# Editing a minibinder against a Chloroflexota COQ10 START domain protein

The target is the coenzyme Q-binding protein COQ10 START domain-containing protein from a Chloroflexota bacterium.

Target sequence: MGAGRLGLTTYHFVTDWRFTAALQKVWSVVLDIERYPGWWKNFRRVQITRGDGKSVGSVIACEVRGSLPYSLNYALEVREAEEYRHILLRSTGDLVGTGRWEFSEAEPGIVKALYHWDVATTNPILNVVTPLAKGALARNHEQVMANGYAALRPHVES

Starting minibinder: DYALAMLNMAREFRSQGFDTSRFVAALEDHRRRAPGMSPRERRRDLKRIVRRLKRYLERELRRLERAGDPANRDHIRYLRFGIYLANIVINSN

Modelled complex:
Amino acid sequence: MGAGRLGLTTYHFVTDWRFTAALQKVWSVVLDIERYPGWWKNFRRVQITRGDGKSVGSVIACEVRGSLPYSLNYALEVREAEEYRHILLRSTGDLVGTGRWEFSEAEPGIVKALYHWDVATTNPILNVVTPLAKGALARNHEQVMANGYAALRPHVES
Amino acid sequence: DYALAMLNMAREFRSQGFDTSRFVAALEDHRRRAPGMSPRERRRDLKRIVRRLKRYLERELRRLERAGDPANRDHIRYLRFGIYLANIVINSN
């Protein structure tokens, strides 16, 4: 069920990661979602519940902890996958909406990985305090993504 | 508008079955009086009300946590978030 259909406020976040690295290496690490808890500490638990976690139709259950006072639990379904170009995810659970990774080579040896996270929360408290909810969700997402970048960059750039 | 956010939060907790009617009334009254207050007076008055609301939510959180009933999982999460939001308002300038 789409977030806009329920009258829920949607939040739109864009994160731009840059690496001096090979595109294929960045792609393969980002798509290896079962390994996230080992390096991306905000992912407390990741379990592939359908498929291989990379192909269309795959479903991945995630428990993610950022700055909010509780973990967010959501399932990601791979809706589109175009090798070395993009992956589109549909989220259900605590956050409903879409995630989209886009990968490109901005210059020889420079990878751009752009992540769009377009979601609403199913937490009714968050849904009635929209100005504060935007800040809280943004801070949470920004912390998760900043930690991911810091951990991933030395892994792929060496 | 922190006052409106806290009012809406108190109303939502009321709809979830928590006894927040007195805080709804206090926040409605605050908003009626706010045009006649300086900005400093508005902040002080709002924080006083929100501290009382936060204390109530903390008591409810402790009550549900002690009960240990898995059926309260969502309510516990809502209370923790409500306390978090209340702190944002209390600590604001």

Every structure here was predicted, and every binding outcome was computed from those structures rather than measured.

## Step 1: Arg73 and Tyr84

Changing the binder's arginine 73 to methionine and tyrosine 84 to arginine likely disfavored complex formation. Both sit on helix 4. Arg73 had only grazed the target's Asn73, and methionine found no lasting partner. Tyr84 had rested against Pro69 in a target loop, whereas the new arginine formed a salt bridge with the target's Asp94.

The binder shifted, its Arg77 lost both Asp94 and Tyr70 on the target, and its Tyr2 left the target's Leu132. The new salt bridge thus seems to have merely replaced an existing one, at a cost in packing. The starting design remained the running best.

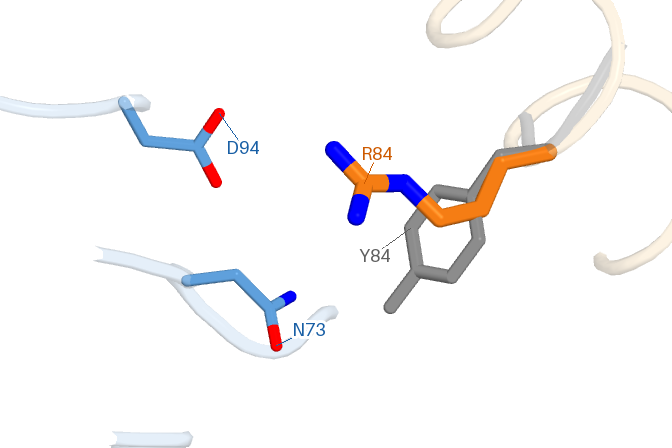
Tyrosine 84 to arginine near target Asn73 and Asp94, with the old binder laid onto the new pose, the old side chain gray, the new one orange and target residues blue. The close-ups each come from a single predicted structure, whose polar contacts are dashed; the text counts only contacts that most of the models share.

## Step 2: Phe13

For the phenylalanine 13 to alanine variant, the predicted result was a large loss relative to the running best. Phe13, on binder helix 1, had leaned against Ile125 in a target helix. With alanine, the binder could not be placed reliably. A methyl group probably cannot replace the ring's cover over this hydrophobic residue, although the ring may also support the binder's own fold.

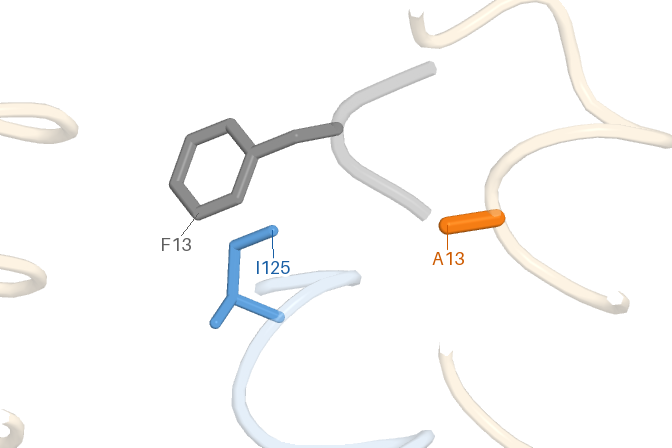
Phenylalanine 13 to alanine near target Ile125, with the variant laid onto the earlier design's pose.

## Step 3: Glu12 and Tyr84

Glutamate 12 to tyrosine, evaluated with tyrosine 84 to phenylalanine, gave a much looser predicted binder than the running best. On helix 1, Glu12 had lain across the target's Pro124, Ile125 and Val128, a reminder that charged side chains also have carbons to pack with. Tyrosine kept Pro124 and Ile125 but missed Val128.

Phe84 still met the target's Pro69, while the binder's Phe81 lost the target's Ala136. A rigid ring may fit position 12 less well than a flexible chain, but the paired edits could not be judged separately.

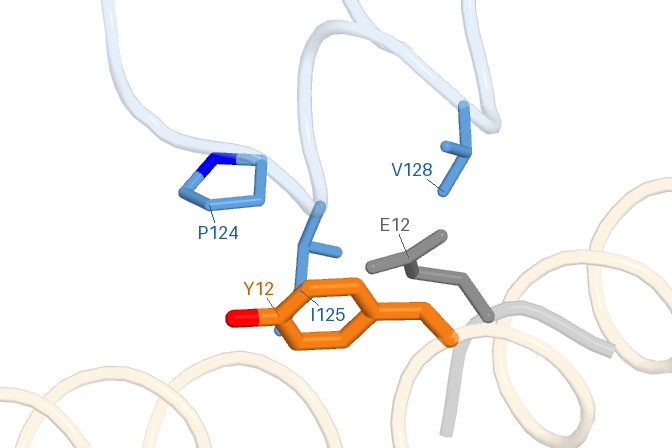
Glutamate 12 to tyrosine beside target Pro124, Ile125 and Val128.

## Step 4: Tyr78 and Tyr84

Introducing tyrosine 78 to phenylalanine and tyrosine 84 to phenylalanine lowered predicted binding. Each edit removed a hydroxyl from helix 4. The ring at 78 still lay against the target's Asn123, Pro124 and Ile125, and the ring at 84 against its Pro69. These unchanged contacts did not explain the loss.

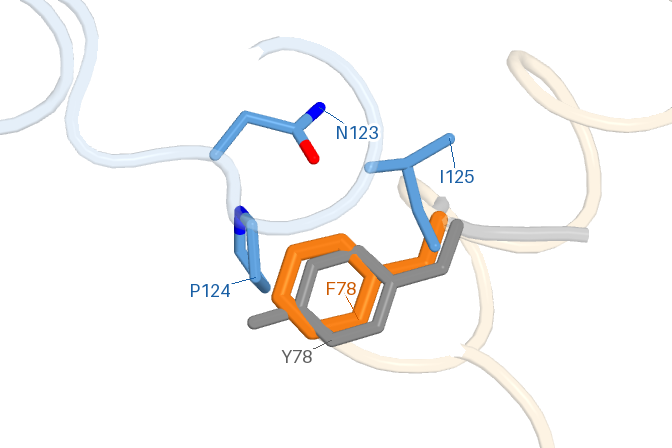
Tyrosine 78 to phenylalanine beside target Asn123, Pro124 and Ile125.

## Step 5: Phe81

Against the target, phenylalanine 81 to arginine made for a far worse binder in the predictions. Phe81 had occupied the center of the interface, reaching from helix 4 to the target's loop residues Leu68, Pro69 and Tyr70 and its helical residues Ile125, Leu126 and Ala136. The arginine variant had no dependable docking position. Burying a charge among such nonpolar groups means stripping away its water with little in return, a plausible cause of the loss.

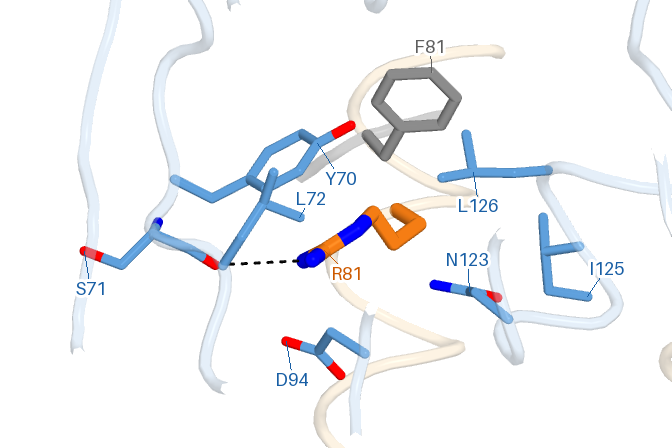
Phenylalanine 81 to arginine with target Tyr70, Ser71, Leu72, Asp94, Asn123, Ile125 and Leu126.

## Step 6: Arg14 and Phe81

Arginine 14 to lysine together with phenylalanine 81 to tryptophan likely favored complex formation. Neither residue at position 14, on helix 1, had a steady target partner. Trp81 kept the target's Leu68, Leu126 and Ala136 and reached Leu137, while giving up Pro69, Tyr70 and Ile125. Nearby, the binder's Arg80 settled against the target's Tyr70, and its Tyr84 gained the target's Leu68.

A hydrophobic side chain fitting this patch differently is a reasonable explanation, though the lysine's share was not isolated. Both edits were carried into the new running best.

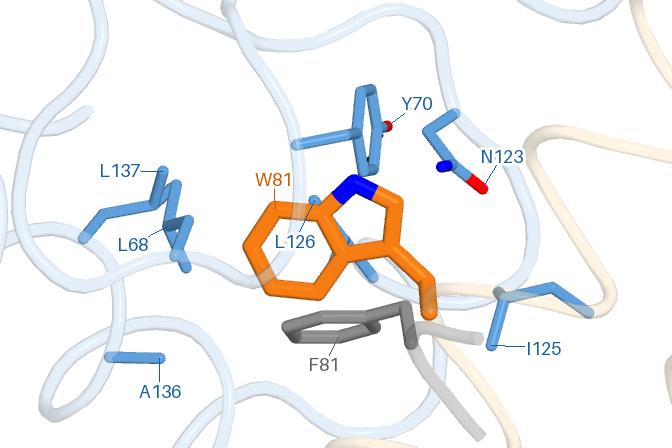
Phenylalanine 81 to tryptophan among target Leu68, Tyr70, Asn123, Ile125, Leu126, Ala136 and Leu137.

## Step 7: Arg80 and Gly82

For the variant combining arginine 80 to serine with glycine 82 to isoleucine, the computed result was a large loss in binding. On helix 4, Arg80 had lain against the target's Tyr70, and Gly82 had just brushed its Ile125. No convincing complex emerged after the edits. Serine may have been too short to reach Tyr70, or a branched isoleucine may have crowded a space that suited glycine.

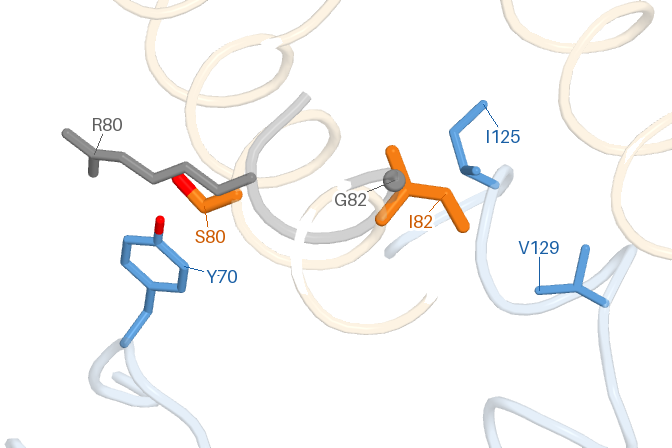
Glycine 82 to isoleucine and arginine 80 to serine near target Tyr70, Ile125 and Val129.

## Step 8: Tyr78 and Tyr84

Tyrosine 78 to phenylalanine, this time evaluated with tyrosine 84 to asparagine, gave a far looser predicted binder than the running best. Tyr78 had covered the target's Asn123, Pro124 and Ile125, and Tyr84 had by now spread across its Leu68, Pro69 and Ala136. The variant's placement was too uncertain to read contacts from. Losing the ring at 84 may have mattered in this Trp81 background, but the missing hydroxyl at 78 was also a candidate.

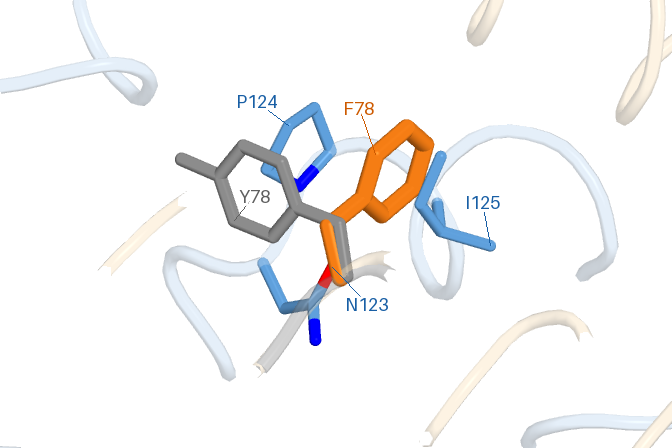
Tyrosine 78 to phenylalanine near target Asn123, Pro124 and Ile125, with the variant laid onto the earlier design's pose.

## Step 9: Tyr78

Introducing tyrosine 78 to methionine alone lowered the expected binding. Methionine retained the target's Pro124 and Ile125 but no longer touched Asn123. This site, where a target loop enters a helix, may prefer the broad face of an aromatic side chain to a slender, flexible one.

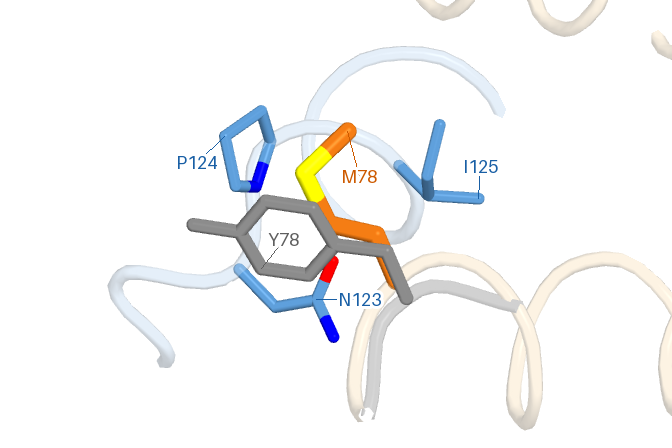
Tyrosine 78 to methionine beside target Asn123, Pro124 and Ile125.

## Step 10: Phe13 and Arg77

Phenylalanine 13 to aspartate with arginine 77 to valine made for a much worse predicted binder. Phe13 had covered the target's Ile125, and Arg77, on helix 4, had formed the salt bridge to its Asp94. The variant could not be docked with any certainty. Aspartate is a poor partner for isoleucine, and valine cannot pair with a carboxylate, so either edit could have been responsible. Step 2 had already suggested that removing the ring at 13 was costly by itself.

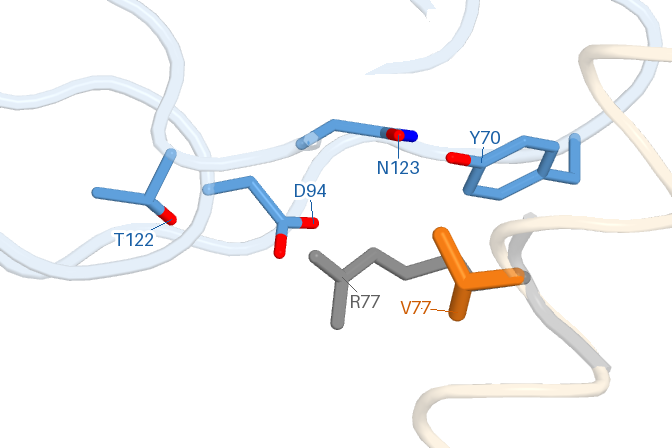
Arginine 77 to valine near target Tyr70, Asp94, Thr122 and Asn123, with the variant laid onto the earlier design's pose.

## Step 11: Ala5 and Arg77

Alanine 5 to glutamate together with arginine 77 to lysine likely favored complex formation. Ala5, on helix 1, had touched only the target's Val129. The longer glutamate also reached Pro131 and Leu132 and hydrogen-bonded to the backbone of Leu132. Lys77 preserved the salt bridge with the target's Asp94, and the binder's Ile88 gained contact with the target's Leu132.

The added reach at 5 may have helped, as may the change of positive side chain at 77, but neither was tested alone. Both edits joined the running best.

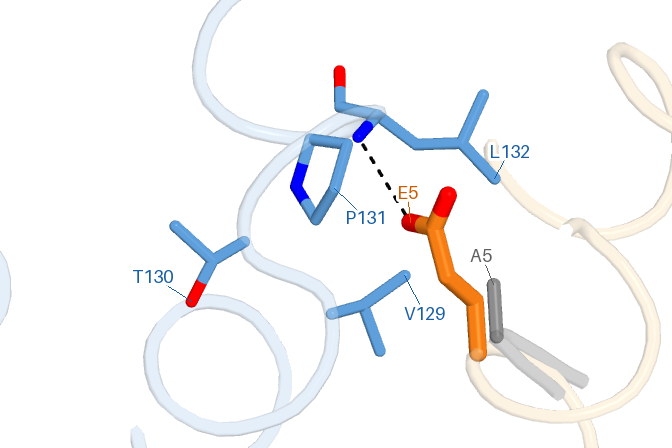
Alanine 5 to glutamate beside target Val129, Thr130, Pro131 and Leu132.

## Step 12: Trp81

For the tryptophan 81 to methionine variant, the predicted result was a gain over the running best. In that design, Trp81 had contacted the target's Leu68, Tyr70, Leu126, Ala136 and Leu137, with a hydrogen bond to Tyr70. Methionine kept Leu68, Tyr70 and Leu126 and picked up Pro69, but gave up the rest, including the hydrogen bond.

Around it, the binder's Lys77 gained the target's Tyr70, and its Arg80 moved from Tyr70 to Pro69. The binder's Glu5 lost its backbone hydrogen bond, and its Met9 left the target's Val129. A flexible hydrophobic chain perhaps let helix 4 seat better against the target loop, with fit mattering more than bulk. Met81 was carried forward.

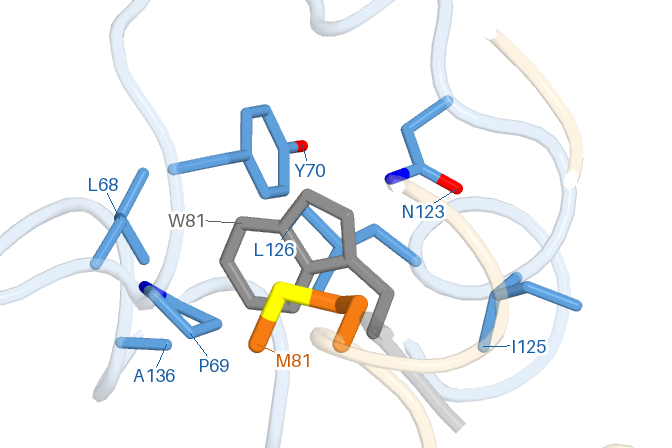
Tryptophan 81 to methionine among target Leu68, Pro69, Tyr70, Asn123, Ile125, Leu126 and Ala136.

## Step 13: Tyr78

With tyrosine 78 to tryptophan, the binder was predicted to be about as tight as the running best, which stayed unchanged. Tryptophan held the target's Pro124 and Ile125 and lost Asn123, just as methionine had in step 9. The Asn123 contact therefore seemed dispensable. A broad ring bearing a polar group, common to tyrosine and tryptophan, may be what this site prefers.

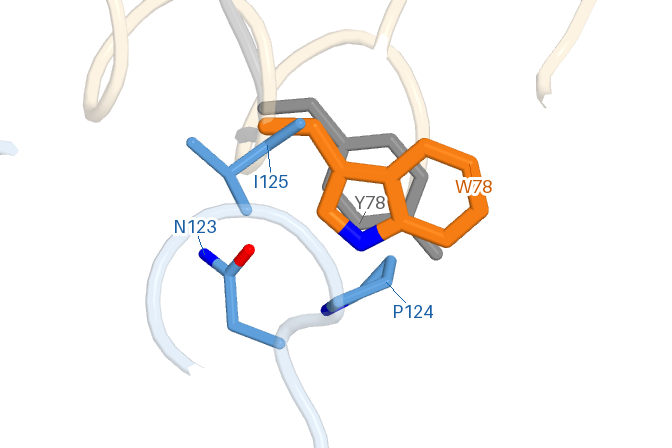
Tyrosine 78 to tryptophan beside target Asn123, Pro124 and Ile125.

## Step 14: Tyr84 and Ile88

Introducing tyrosine 84 to asparagine and isoleucine 88 to arginine left predicted binding essentially intact. Asn84 kept the contact that tyrosine had made with the target's Pro69. Further along helix 4, Ile88 had only skimmed the target's Leu132, and its replacement put a positive charge near the target's Arg139.

That potential repulsion carried no evident net cost, perhaps because water screened it. The ring at 84 was apparently not essential in this background. Neither edit was kept.

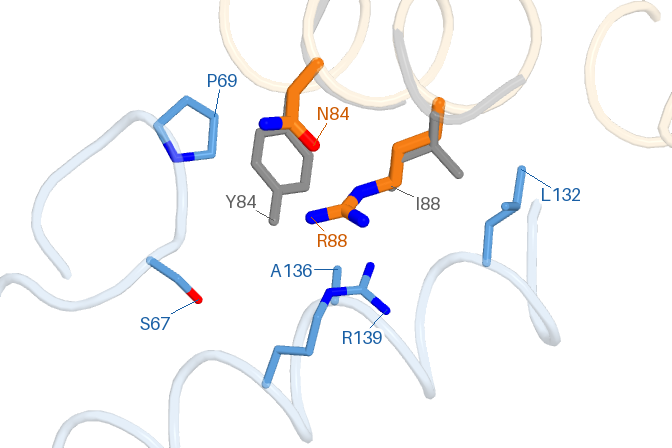
Tyrosine 84 to asparagine and isoleucine 88 to arginine near target Ser67, Pro69, Leu132, Ala136 and Arg139.

## Step 15: Glu5

Against the target, glutamate 5 to threonine made for a practically unchanged binder in the predictions. Threonine touched the target's Val129 and Leu132 but not Pro131. The binder's Leu85 gained the target's Val129, while its Asn8 lost a hydrogen bond to the backbone of the target's Val128. These changes may have balanced out, and a negative charge at 5 seemed unnecessary. The running best kept glutamate.

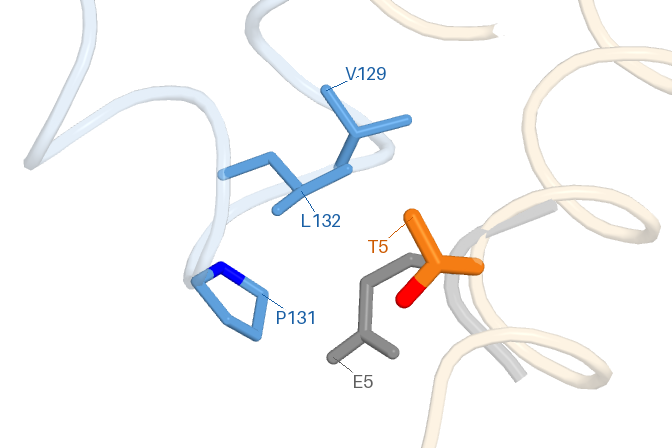
Glutamate 5 to threonine beside target Val129, Pro131 and Leu132.

## Step 16: Lys77 and Gly82

Lysine 77 to methionine combined with glycine 82 to leucine likely disfavored complex formation, and strongly so. Met77 still lay against the target's Tyr70 but could not form the salt bridge to Asp94. Leu82 made no lasting target contact where glycine had brushed Ile125. On helix 1, Glu5 lost the target's Val129, and Asn8 lost its hydrogen bond to the target's Val128.

The missing charge and the added bulk were both plausible causes, echoing steps 10 and 7, respectively. Neither edit was kept.

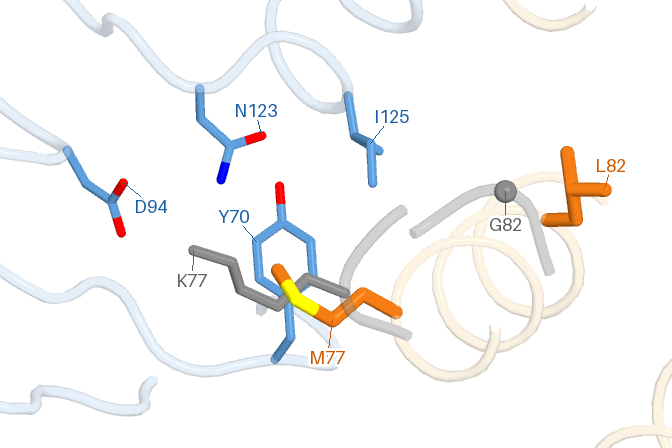
Lysine 77 to methionine and glycine 82 to leucine near target Tyr70, Asp94, Asn123 and Ile125.

## The resulting design

The best design overall came from step 12. It differed from the start by alanine 5 to glutamate, arginine 14 to lysine, arginine 77 to lysine and phenylalanine 81 to methionine. It was predicted to bind far better than the starting design, with a confidently modelled interface.

Final sequence: DYALEMLNMAREFKSQGFDTSRFVAALEDHRRRAPGMSPRERRRDLKRIVRRLKRYLERELRRLERAGDPANRDHIKYLRMGIYLANIVINSN

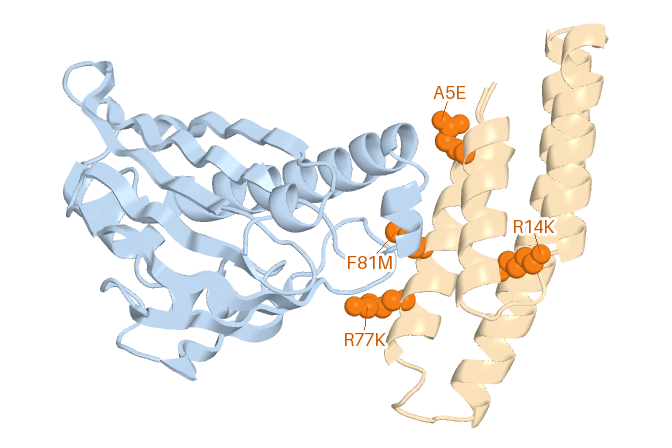
The whole final complex, with the target pale blue, the binder pale orange and the side chains that differ from the start as orange spheres.

## What this target wants from a binder

The predictions favored a largely hydrophobic interface built from binder helices 1 and 4. At its center, binder position 81 did best with a nonpolar side chain against the target's Leu68, Pro69, Tyr70 and Leu126. Methionine outperformed tryptophan, while arginine was strongly disfavored. The binder's Tyr2 and Leu85 extended this packing to the target's Leu132.

Around the target's Pro124 and Ile125, the predictions favored keeping the binder's Phe13 and placing tyrosine or tryptophan at 78, with Met9 and Glu12 alongside. Alanine at 13 and methionine at 78 each hurt on their own. Position 5 accepted glutamate or threonine against the target's Val129 and Leu132, and positions 84 and 88 tolerated a joint polar substitution in the final background.

With less certainty, because the evidence came from paired edits, the predictions favored lysine or arginine at binder position 77 to meet the target's Asp94, arginine at 80 beside the target's Pro69 and Tyr70, and glycine at 82. On that evidence, an uncharged residue at 77, bulk at 82, tyrosine at 12 and phenylalanine at 78 are best avoided.